Biochemist: The target is the anti-sigma F factor antagonist from Bacillota: MLLETEKVDNSLIVKIKGELDLLTAETFRNLVERAITAEKAQHLILDLEHVDFIDSSGLGVILGRYRRIREQGGNMAIVGVKPHVKRVLELAGILGIVKVYHQTEQALQEVN

The starting binder is a nanobody, numbered sequentially along its chain: EVQLVESGGGLVQAGGSLRLSCVASGITIDNYAMAWYRQPPGNERDWVATIYDDLTIYADSVKGRFTVSRDNAKNTLYLQMNSLEPEDTATYYCWDLSAEIWGQGTLVTVSS

A model of the two together, with the target as the first chain:
């Protein structure tokens, strides 16, 4: 699993390459938390364009990042989900609390 | 054989309370993401609540009235429903996000 981060204004963009599963969930949590803290980001955008698979552990860390961001008064958005990943997010209820966009630029406008 | 069996549905007066149970067999529900859905008569299945570990999220229509919890020793997921309204009338289903399976459903009827 590879993470790339970019801060734009008060938003941290996290691009994930690989899978969010039992093997990668803790690493993802730790890397994102360190990036939020180091950059003093208020908002979080997850770019899932290159994510082919999410299991229950991956869903859990997404929910955990949502809770963490909301506790500091920030907003969270998701970008670039493949159809089967979007279906899993929908069934988990994540789409009821986090909006999904096609492009990062749109997500940046909506979280501010 | 993996099964989810909902129970605890029934007829209840508006303003009343009801606790639904979802007993899992063939899988352990420990630390897995699970959800409650409901299907009102003649309508689509709507998301109600999701639990992962100790994290819970709720649809806006049930926040403050419904509480999801689980008892790992009994391999059981619960939905405590308070202040029930006629609009809560539905067949309630539990769903295991990891195994992607549905329960059989339990009917809740809320009379005015």
């Amino acid at each position: 699993m590879l993470l790339e981060t970019e801060k734009v204004d008060n938003s941290l963009i996290v691009k994930i390459k690989g899978e969010l599963d039992l093997l990668t969930a803790e690493t993802f949590r730790n890397l994102v938390e360190r990036a939020i803290t180091a950059e003093k980001a208020q908002h979080l955008i997850l770019d899932l364009e290159h994510v082919d698979f999410i299991d229950s552990s991956g869903l859990g860390v997404i929910l955990g990042r949502y809770r963490r961001i909301r506790e500091q008064g920030g907003n969270m958005a998701i970008v670039g989900v493949k159809p089967h990943v979007k279906r899993v997010l929908e069934l988990a209820g994540i789409l009821g609390i986090v909006k999904v966009y096609h492009q990062t630029e749109q997500a940046l406008q909506e979280v501010n | 054989e993996v099964q989810l069996v909902e129970s605890g549905g029934g007829l209840v007066q508006a303003g009343g309370s009801l606790r639904l149970s979802c007993v899992a067999s063939g899988i352990t529900i420990d630390n897995y993401a699970m959800a409650w859905y409901r299907q009102p008569p003649g309508n689509e299945r709507d998301w109600v609540a999701t639990i992962y570990d100790d994290l819970t999220i709720y649809a806006d229509s049930v926040k403050g009235r419904f509480t999801v919890s689980r008892d790992n020793a009994k391999n059981t997921l619960y939905l405590q429903m308070n202040s029930l309204e006629p609009e809560d009338t539905a067949t309630y289903y539990c769903w295991d996000l990891s195994a992607e399976i549905w329960g059989q459903g339990t009917l809740v009827t809320v009379s005015s």

Structural biologist: All structures and binding outcomes here are computed rather than measured.

Biochemist: Which direction does binding move with Asn31Ser, in the binder's CDR1 loop?

Structural biologist: Predicted binding stays about flat, so the starting design remains our baseline, the best so far. Asn31 has no lasting contact with the target, and serine only grazes target Ser56.

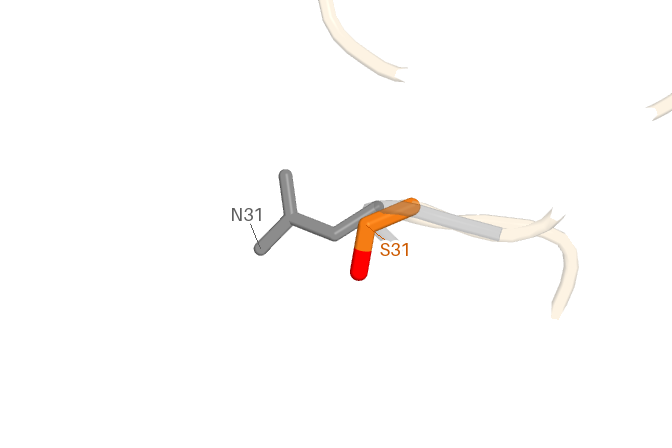
Asn31Ser, with no target residue near enough to draw; close-ups show old side chains in gray, new ones in orange and target residues in blue. Here and below, any dashes link polar atoms that lie close in one sampled model; a bond that most other predictions lack is treated as absent in the text.

Biochemist: Do Tyr52Asp in CDR2 and Ser98Ala in CDR3 undermine what the baseline does well?

Structural biologist: Yes, they are predicted to, and both are dropped. Tyr52 lies against target Gly60, while Ser98 brushes target Ser56. The variant cannot be placed reliably. Glycine leaves a helix surface open for a ring to cover, which aspartate would probably do poorly, but either mutation could be responsible.

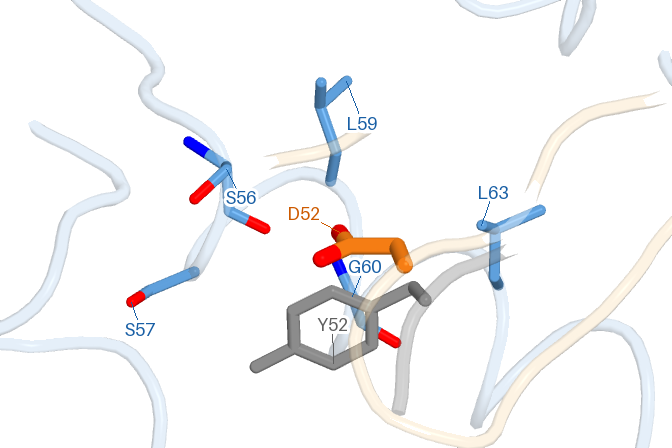
Tyr52Asp beside target Leu59, Gly60 and Leu63.

Biochemist: Does Thr50Phe in CDR2, with Glu100Trp in CDR3, sacrifice binding strength?

Structural biologist: Yes, modelled strength falls, and the baseline stands. Thr50 fits against target Ala92 and hydrogen-bonds to its backbone; Glu100 makes no stable contact. The new pose is uncertain, but phenylalanine lacks threonine's hydroxyl and may be too bulky there.

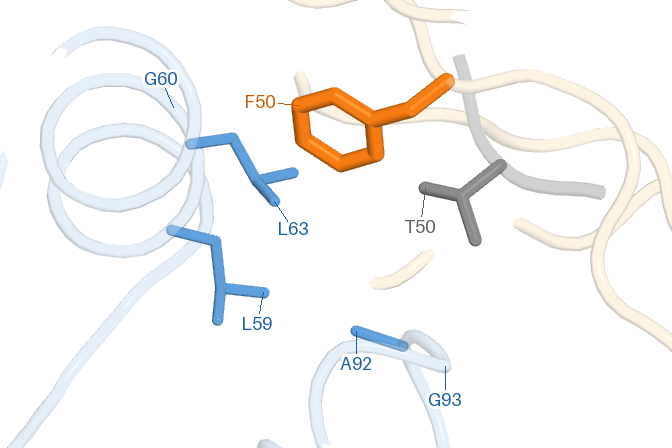
Thr50Phe near target Leu63, Ala92 and Gly93.

Biochemist: What is the impact of Tyr32Phe in CDR1, with Leu97Tyr and Ser98Val in CDR3?

Structural biologist: Predicted strength decreases, so none is kept. Binder Leu97 rests on target Leu59 and Ala92, whereas Tyr32 and Ser98 only skim target Ser56. No dependable pose emerges. A larger, more polar tyrosine may suit that nonpolar patch less well, though this step doesn't isolate it.

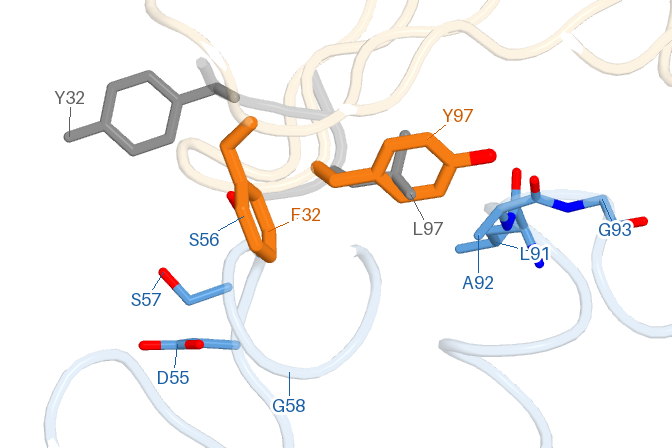
Leu97Tyr and Tyr32Phe overlaid on the earlier pose, near target Ser56, Leu91 and Ala92.

Biochemist: What do you predict for complex formation with Thr50Ser and Ile57Tyr, both in CDR2?

Structural biologist: It is predicted to be disfavored, and we keep the baseline. Binder Ile57 meets target Leu63 and Ile97, a hydrophobic pairing that tyrosine might crowd. Serine could retain Thr50's bond to target Ala92, but lacks its methyl group. Without a trustworthy pose, both explanations are tentative.

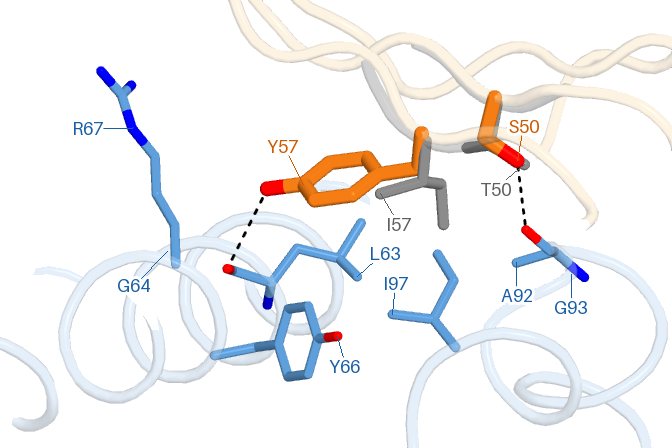
Ile57Tyr and Thr50Ser with target Leu63, Ala92 and Ile97.

Biochemist: Is Ala33Ile, in CDR1, an improvement?

Structural biologist: Yes, a predicted improvement, and it enters the baseline. Alanine hardly reaches target Ser56, while isoleucine settles against target Leu59. The longer, branched side chain probably buries hydrophobic helix surface that a lone methyl group leaves uncovered.

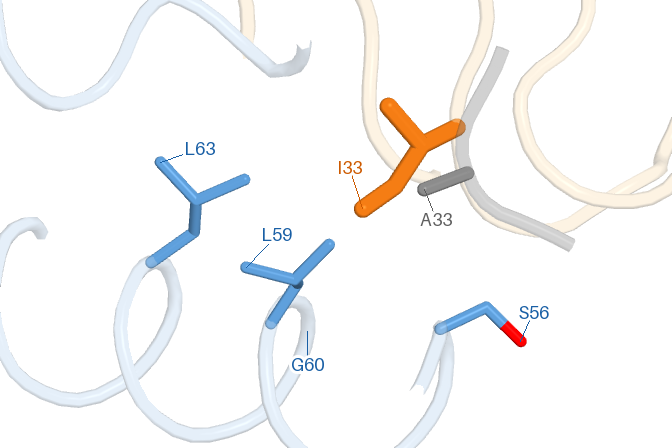
Ala33Ile alongside target Ser56, Leu59 and Leu63.

Biochemist: Which way does binding move with Tyr32Ser in CDR1 and Leu55Phe in CDR2?

Structural biologist: Upward in the predictions, and both carry forward. Leu55 contacts target Leu63 and Arg67; phenylalanine keeps both and adds target Tyr66. Serine gives up only Tyr32's faint touch on target Ser56. The added aromatic contact is a plausible cause, although the two mutations aren't separated.

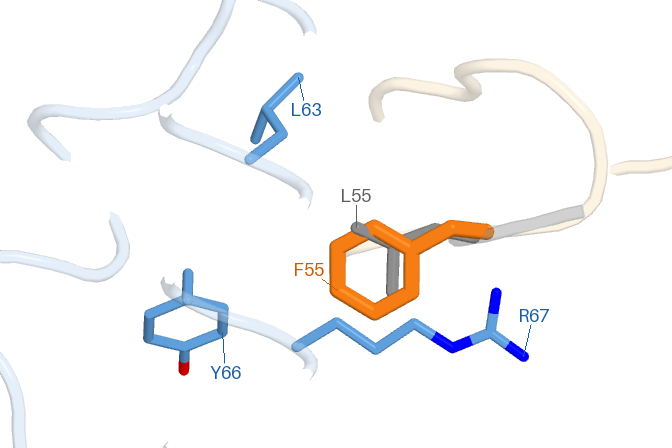
Leu55Phe with target Leu63, Tyr66 and Arg67.

Biochemist: Do Tyr52Phe, Phe55Leu and Leu97Phe together undermine the baseline?

Structural biologist: Yes, computed binding weakens, so they are discarded. Binder residue 52 still covers target Gly60 and Leu63, but residue 55 loses target Arg67, and residue 97 trades target Ser56 for Ala92. Among other shifts, the binder's framework Tyr37 loses its hydrogen bond to the backbone of target Glu90. Contacts gained elsewhere apparently don't compensate.

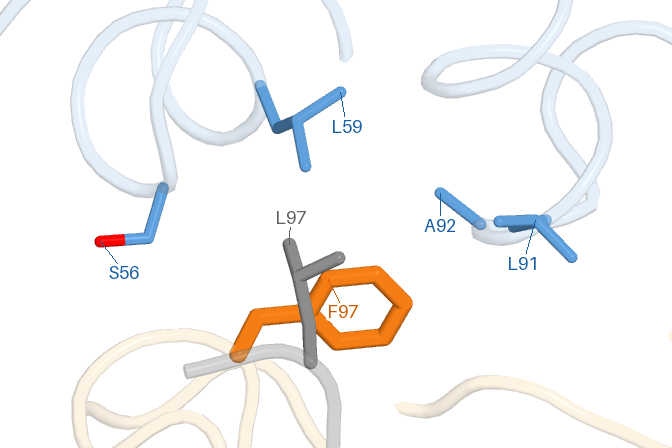
Leu97Phe among target Ser56, Leu59, Leu91 and Ala92.

Biochemist: Do Thr50Arg and Asp54Ser, in CDR2, cost binding strength?

Structural biologist: Yes, the predicted loss is large, and neither stays. In the baseline, Asp54 forms a salt bridge with target Arg67, which neutral serine cannot do. Arginine also puts a long, charged chain where Thr50 meets target Ala92. Either could hurt, and the variant's placement is unresolved.

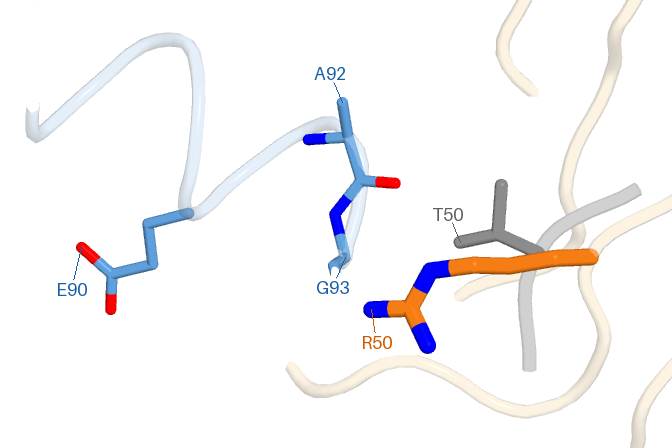
Thr50Arg near target Glu90, Ala92 and Gly93.

Biochemist: How does Phe55Tyr affect binding strength?

Structural biologist: It is essentially unaffected in the model, so Phe55 stays. Tyrosine retains the contacts with target Tyr66 and Arg67 while losing target Leu63. The ring seems to be what matters, with no evident benefit from the hydroxyl.

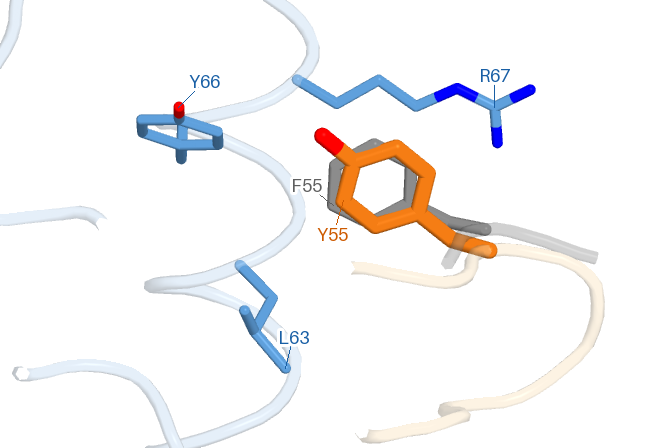
Phe55Tyr beside target Leu63, Tyr66 and Arg67.

Biochemist: What happens to complex formation with Thr50Ile plus Trp95Gly in CDR3?

Structural biologist: It is predicted to be strongly disfavored, leaving the baseline unchanged. Isoleucine cannot supply Thr50's hydrogen bond to target Ala92. Glycine removes the ring lying on target Leu91 and may loosen the binder's backbone. There is no reliable pose to help distinguish those effects.

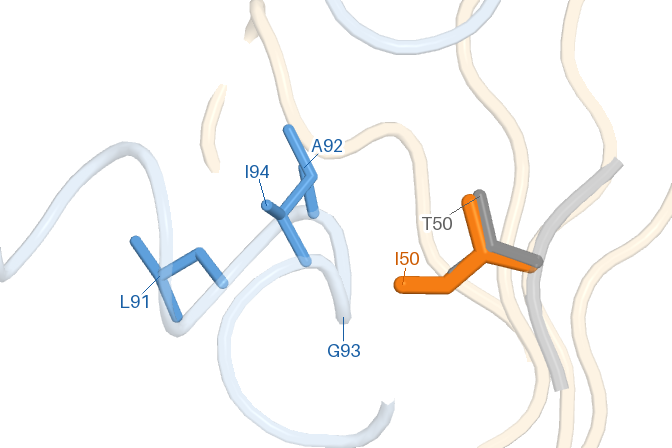
Thr50Ile overlaid on the earlier pose, near target Leu91, Ala92 and Gly93.

Biochemist: Does combining Tyr52Asp, Phe55Thr and Ile57Val improve binding?

Structural biologist: No, it is a large predicted regression, and is set aside. The original three side chains together cover target Gly60, Leu63, Tyr66, Arg67 and Ile97. Shrinking them all, and replacing two rings with polar groups, probably strips away much of CDR2's packing, though the resulting arrangement is unclear.

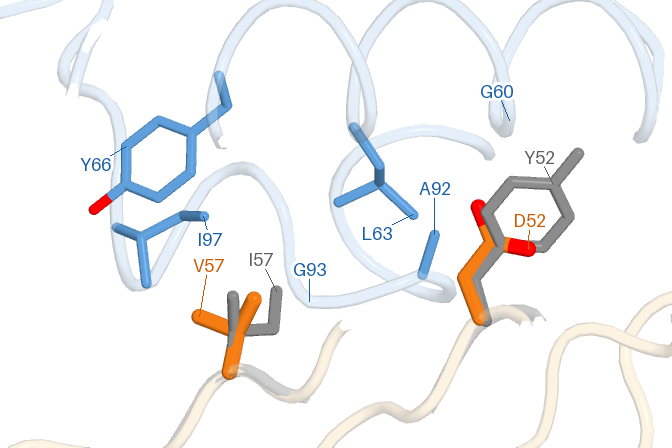
Ile57Val and Tyr52Asp overlaid on the earlier pose, with target Gly60, Leu63, Tyr66 and Ile97.

Biochemist: Where does binding go with Tyr52His and Glu100Lys?

Structural biologist: Predicted binding goes up, and both join the baseline. Histidine covers target Gly60 and Leu63 as tyrosine does, and neither side chain at binder position 100 holds a contact. Binder Phe55 even loses target Leu63, so the contacts don't explain the gain.

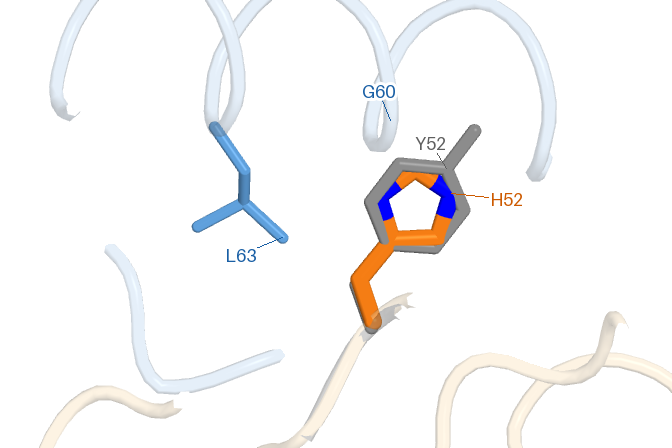
Tyr52His beside target Gly60 and Leu63.

Biochemist: Does Trp95Thr undermine what the baseline has achieved?

Structural biologist: No, it is predicted to build on it, and is kept. Threonine gives up tryptophan's contact with target Leu91, but binder Leu97 and Trp102 now reach that leucine. Leu97 also exchanges target Leu59 for Ala92, while binder Trp47 and His52 lose some packing. Removing the bulky ring may let its neighbors close around target Leu91. The earlier glycine removes it too, but comes with Thr50Ile.

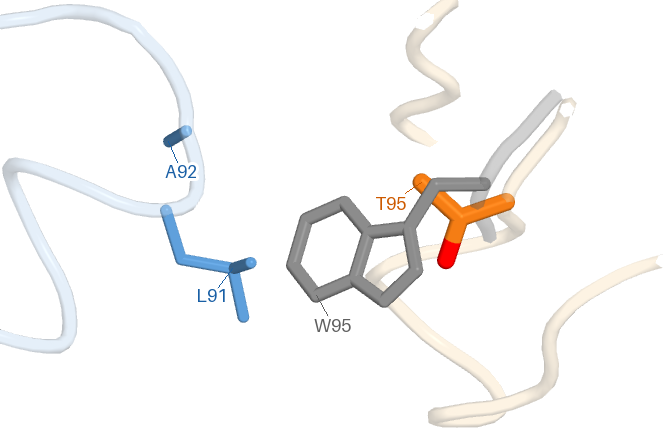
Trp95Thr near target Leu91 and Ala92.

Biochemist: Does Phe55Glu sacrifice strength?

Structural biologist: Yes, a great deal in the predictions, so phenylalanine remains. Glutamate still touches target Arg67 but loses target Tyr66. Binder Asp54 also loses its salt bridge to that arginine, and binder Trp102 leaves target Leu91. An acid near arginine sounds attractive, yet here it removes aromatic packing and may repel Asp54.

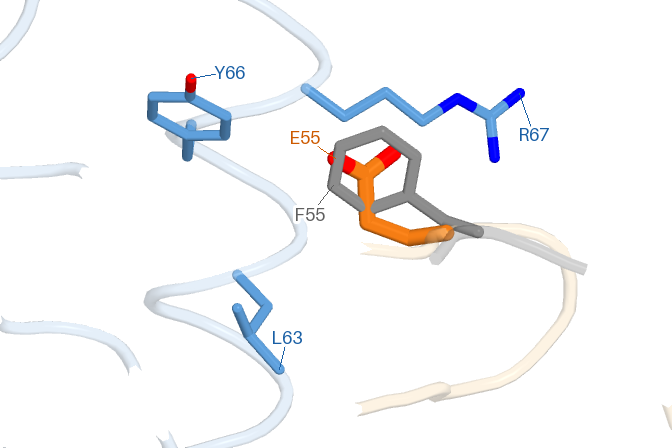
Phe55Glu with target Leu63, Tyr66 and Arg67.

Biochemist: What impact do Asn31Gly, Ser32His and Ser98Asn have?

Structural biologist: Computed strength increases, and all three are adopted. Asn98 sits against target Ser56, which serine only grazes. Binder positions 31 and 32 still lack lasting contacts, and binder Ile57 loses target Tyr66. The longer polar side chain may suit target Ser56, but indirect CDR1 effects could also contribute.

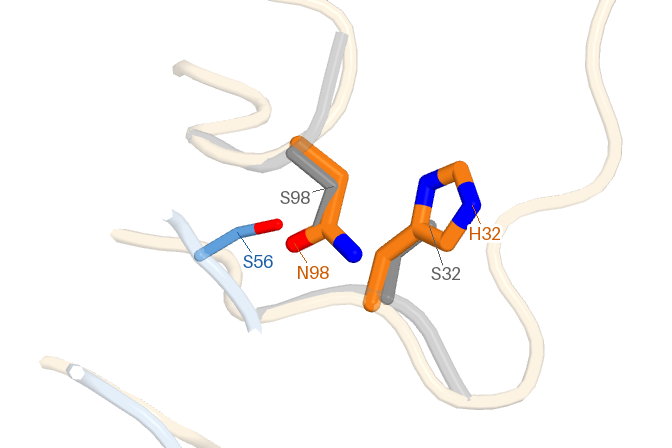
Ser98Asn and Ser32His with target Ser56.

Biochemist: How should complex formation respond to Thr50Ser, Asn98Phe and the CDR2 mutation Tyr58Phe?

Structural biologist: It is predicted to be heavily disfavored, so the baseline holds. Phe98 spreads beyond target Ser56 to the target's Ile54, Asp55, Leu59 and Val88, while binder residue 58 still just skims target Ile97. Ser50 keeps the hydrogen bond to target Ala92 but loses the packing. Among other changes, binder Tyr37 and Trp47 lose packing on target Leu91 and Gly96, respectively. The new contacts may come at the expense of more valuable ones.

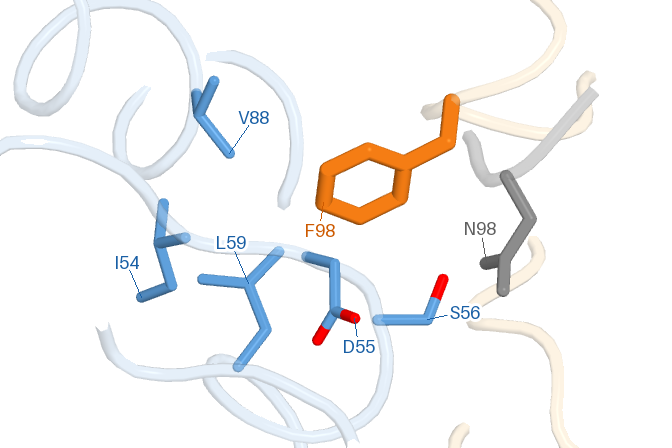
Asn98Phe, with the old binder overlaid on the new pose, near target Ile54, Asp55, Ser56, Leu59 and Val88.

Biochemist: Is Ile33Tyr with Thr50Leu an improvement?

Structural biologist: No, predicted binding is far worse, and both are rejected. Ile33 nestles against target Leu59 and Leu63, where tyrosine may be too large, and leucine cannot reproduce Thr50's bond to target Ala92. That is inference from the baseline, since the variant has no convincing pose.

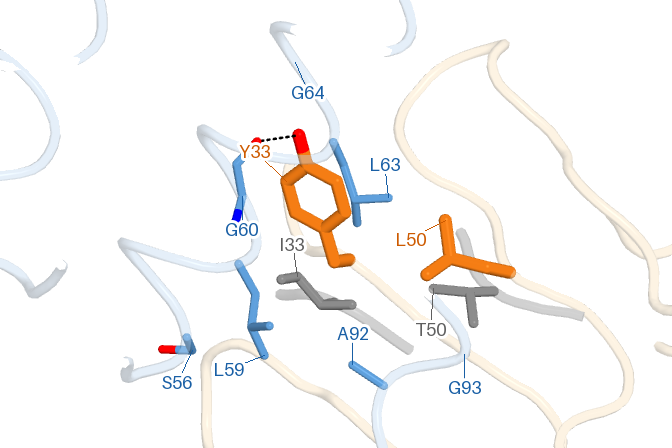
Ile33Tyr and Thr50Leu near target Leu59, Leu63 and Ala92.

Biochemist: Which direction does binding take with Ile33Leu, Thr50Val and Phe55Lys?

Structural biologist: Sharply downward in the model, so none is retained. The new geometry is uncertain. Valine mimics threonine's shape without its hydroxyl for target Ala92, lysine replaces the ring on target Tyr66 with a positive charge near target Arg67, and leucine may fit target Leu59 and Leu63 differently. Any could contribute.

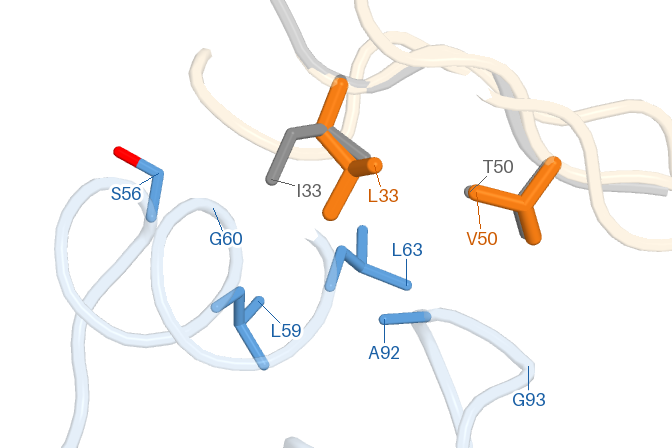
Ile33Leu and Thr50Val overlaid on the earlier pose, with target Leu59, Leu63 and Ala92.

Biochemist: Which design is best overall?

Structural biologist: The one carrying Asn31Gly, Tyr32His, Ala33Ile, Tyr52His, Leu55Phe, Trp95Thr, Ser98Asn and Glu100Lys. It has a confidently modelled interface and is predicted to bind far better than the start: EVQLVESGGGLVQAGGSLRLSCVASGITIDGHIMAWYRQPPGNERDWVATIHDDFTIYADSVKGRFTVSRDNAKNTLYLQMNSLEPEDTATYYCTDLNAKIWGQGTLVTVSS

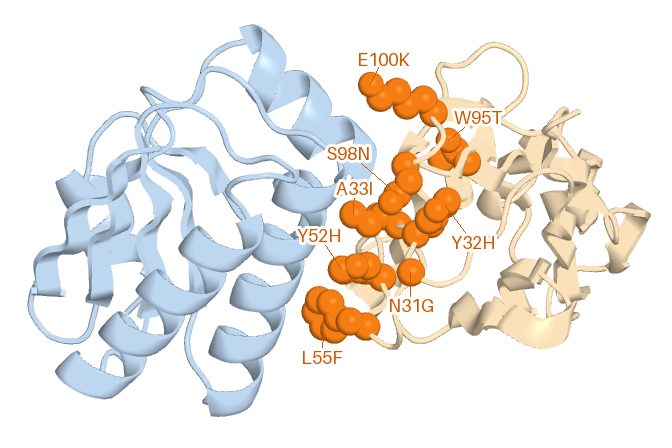
The whole final complex, with the target pale blue, the binder pale orange and side chains that differ from the start as orange spheres.

Biochemist: What does this target want from a binder?

Structural biologist: The predictions favor closely fitted, largely hydrophobic cover for its helices. That means isoleucine at binder position 33 against target Leu59 and Leu63, a ring such as His52 over target Gly60, and an aromatic at 55 against target Tyr66 and Arg67. Binder Ile57 meets target Ile97, and framework Trp47 covers target Gly93 and Gly96. With threonine at 95, binder Leu97 reaches target Leu91 and Ala92.

Polar contacts complete the fit. Binder Tyr37 and Thr50 hydrogen-bond to the backbone of target Leu91 and Ala92, Asp54 pairs with target Arg67, and Asn98 rests on target Ser56.

The predictions argue against charge at binder position 55 and, less directly, against aspartate at 52 or aromatics at 97. Thr50, with both a hydroxyl and a methyl group, looks worth preserving: every variant replacing it fares worse, although each also carries other mutations.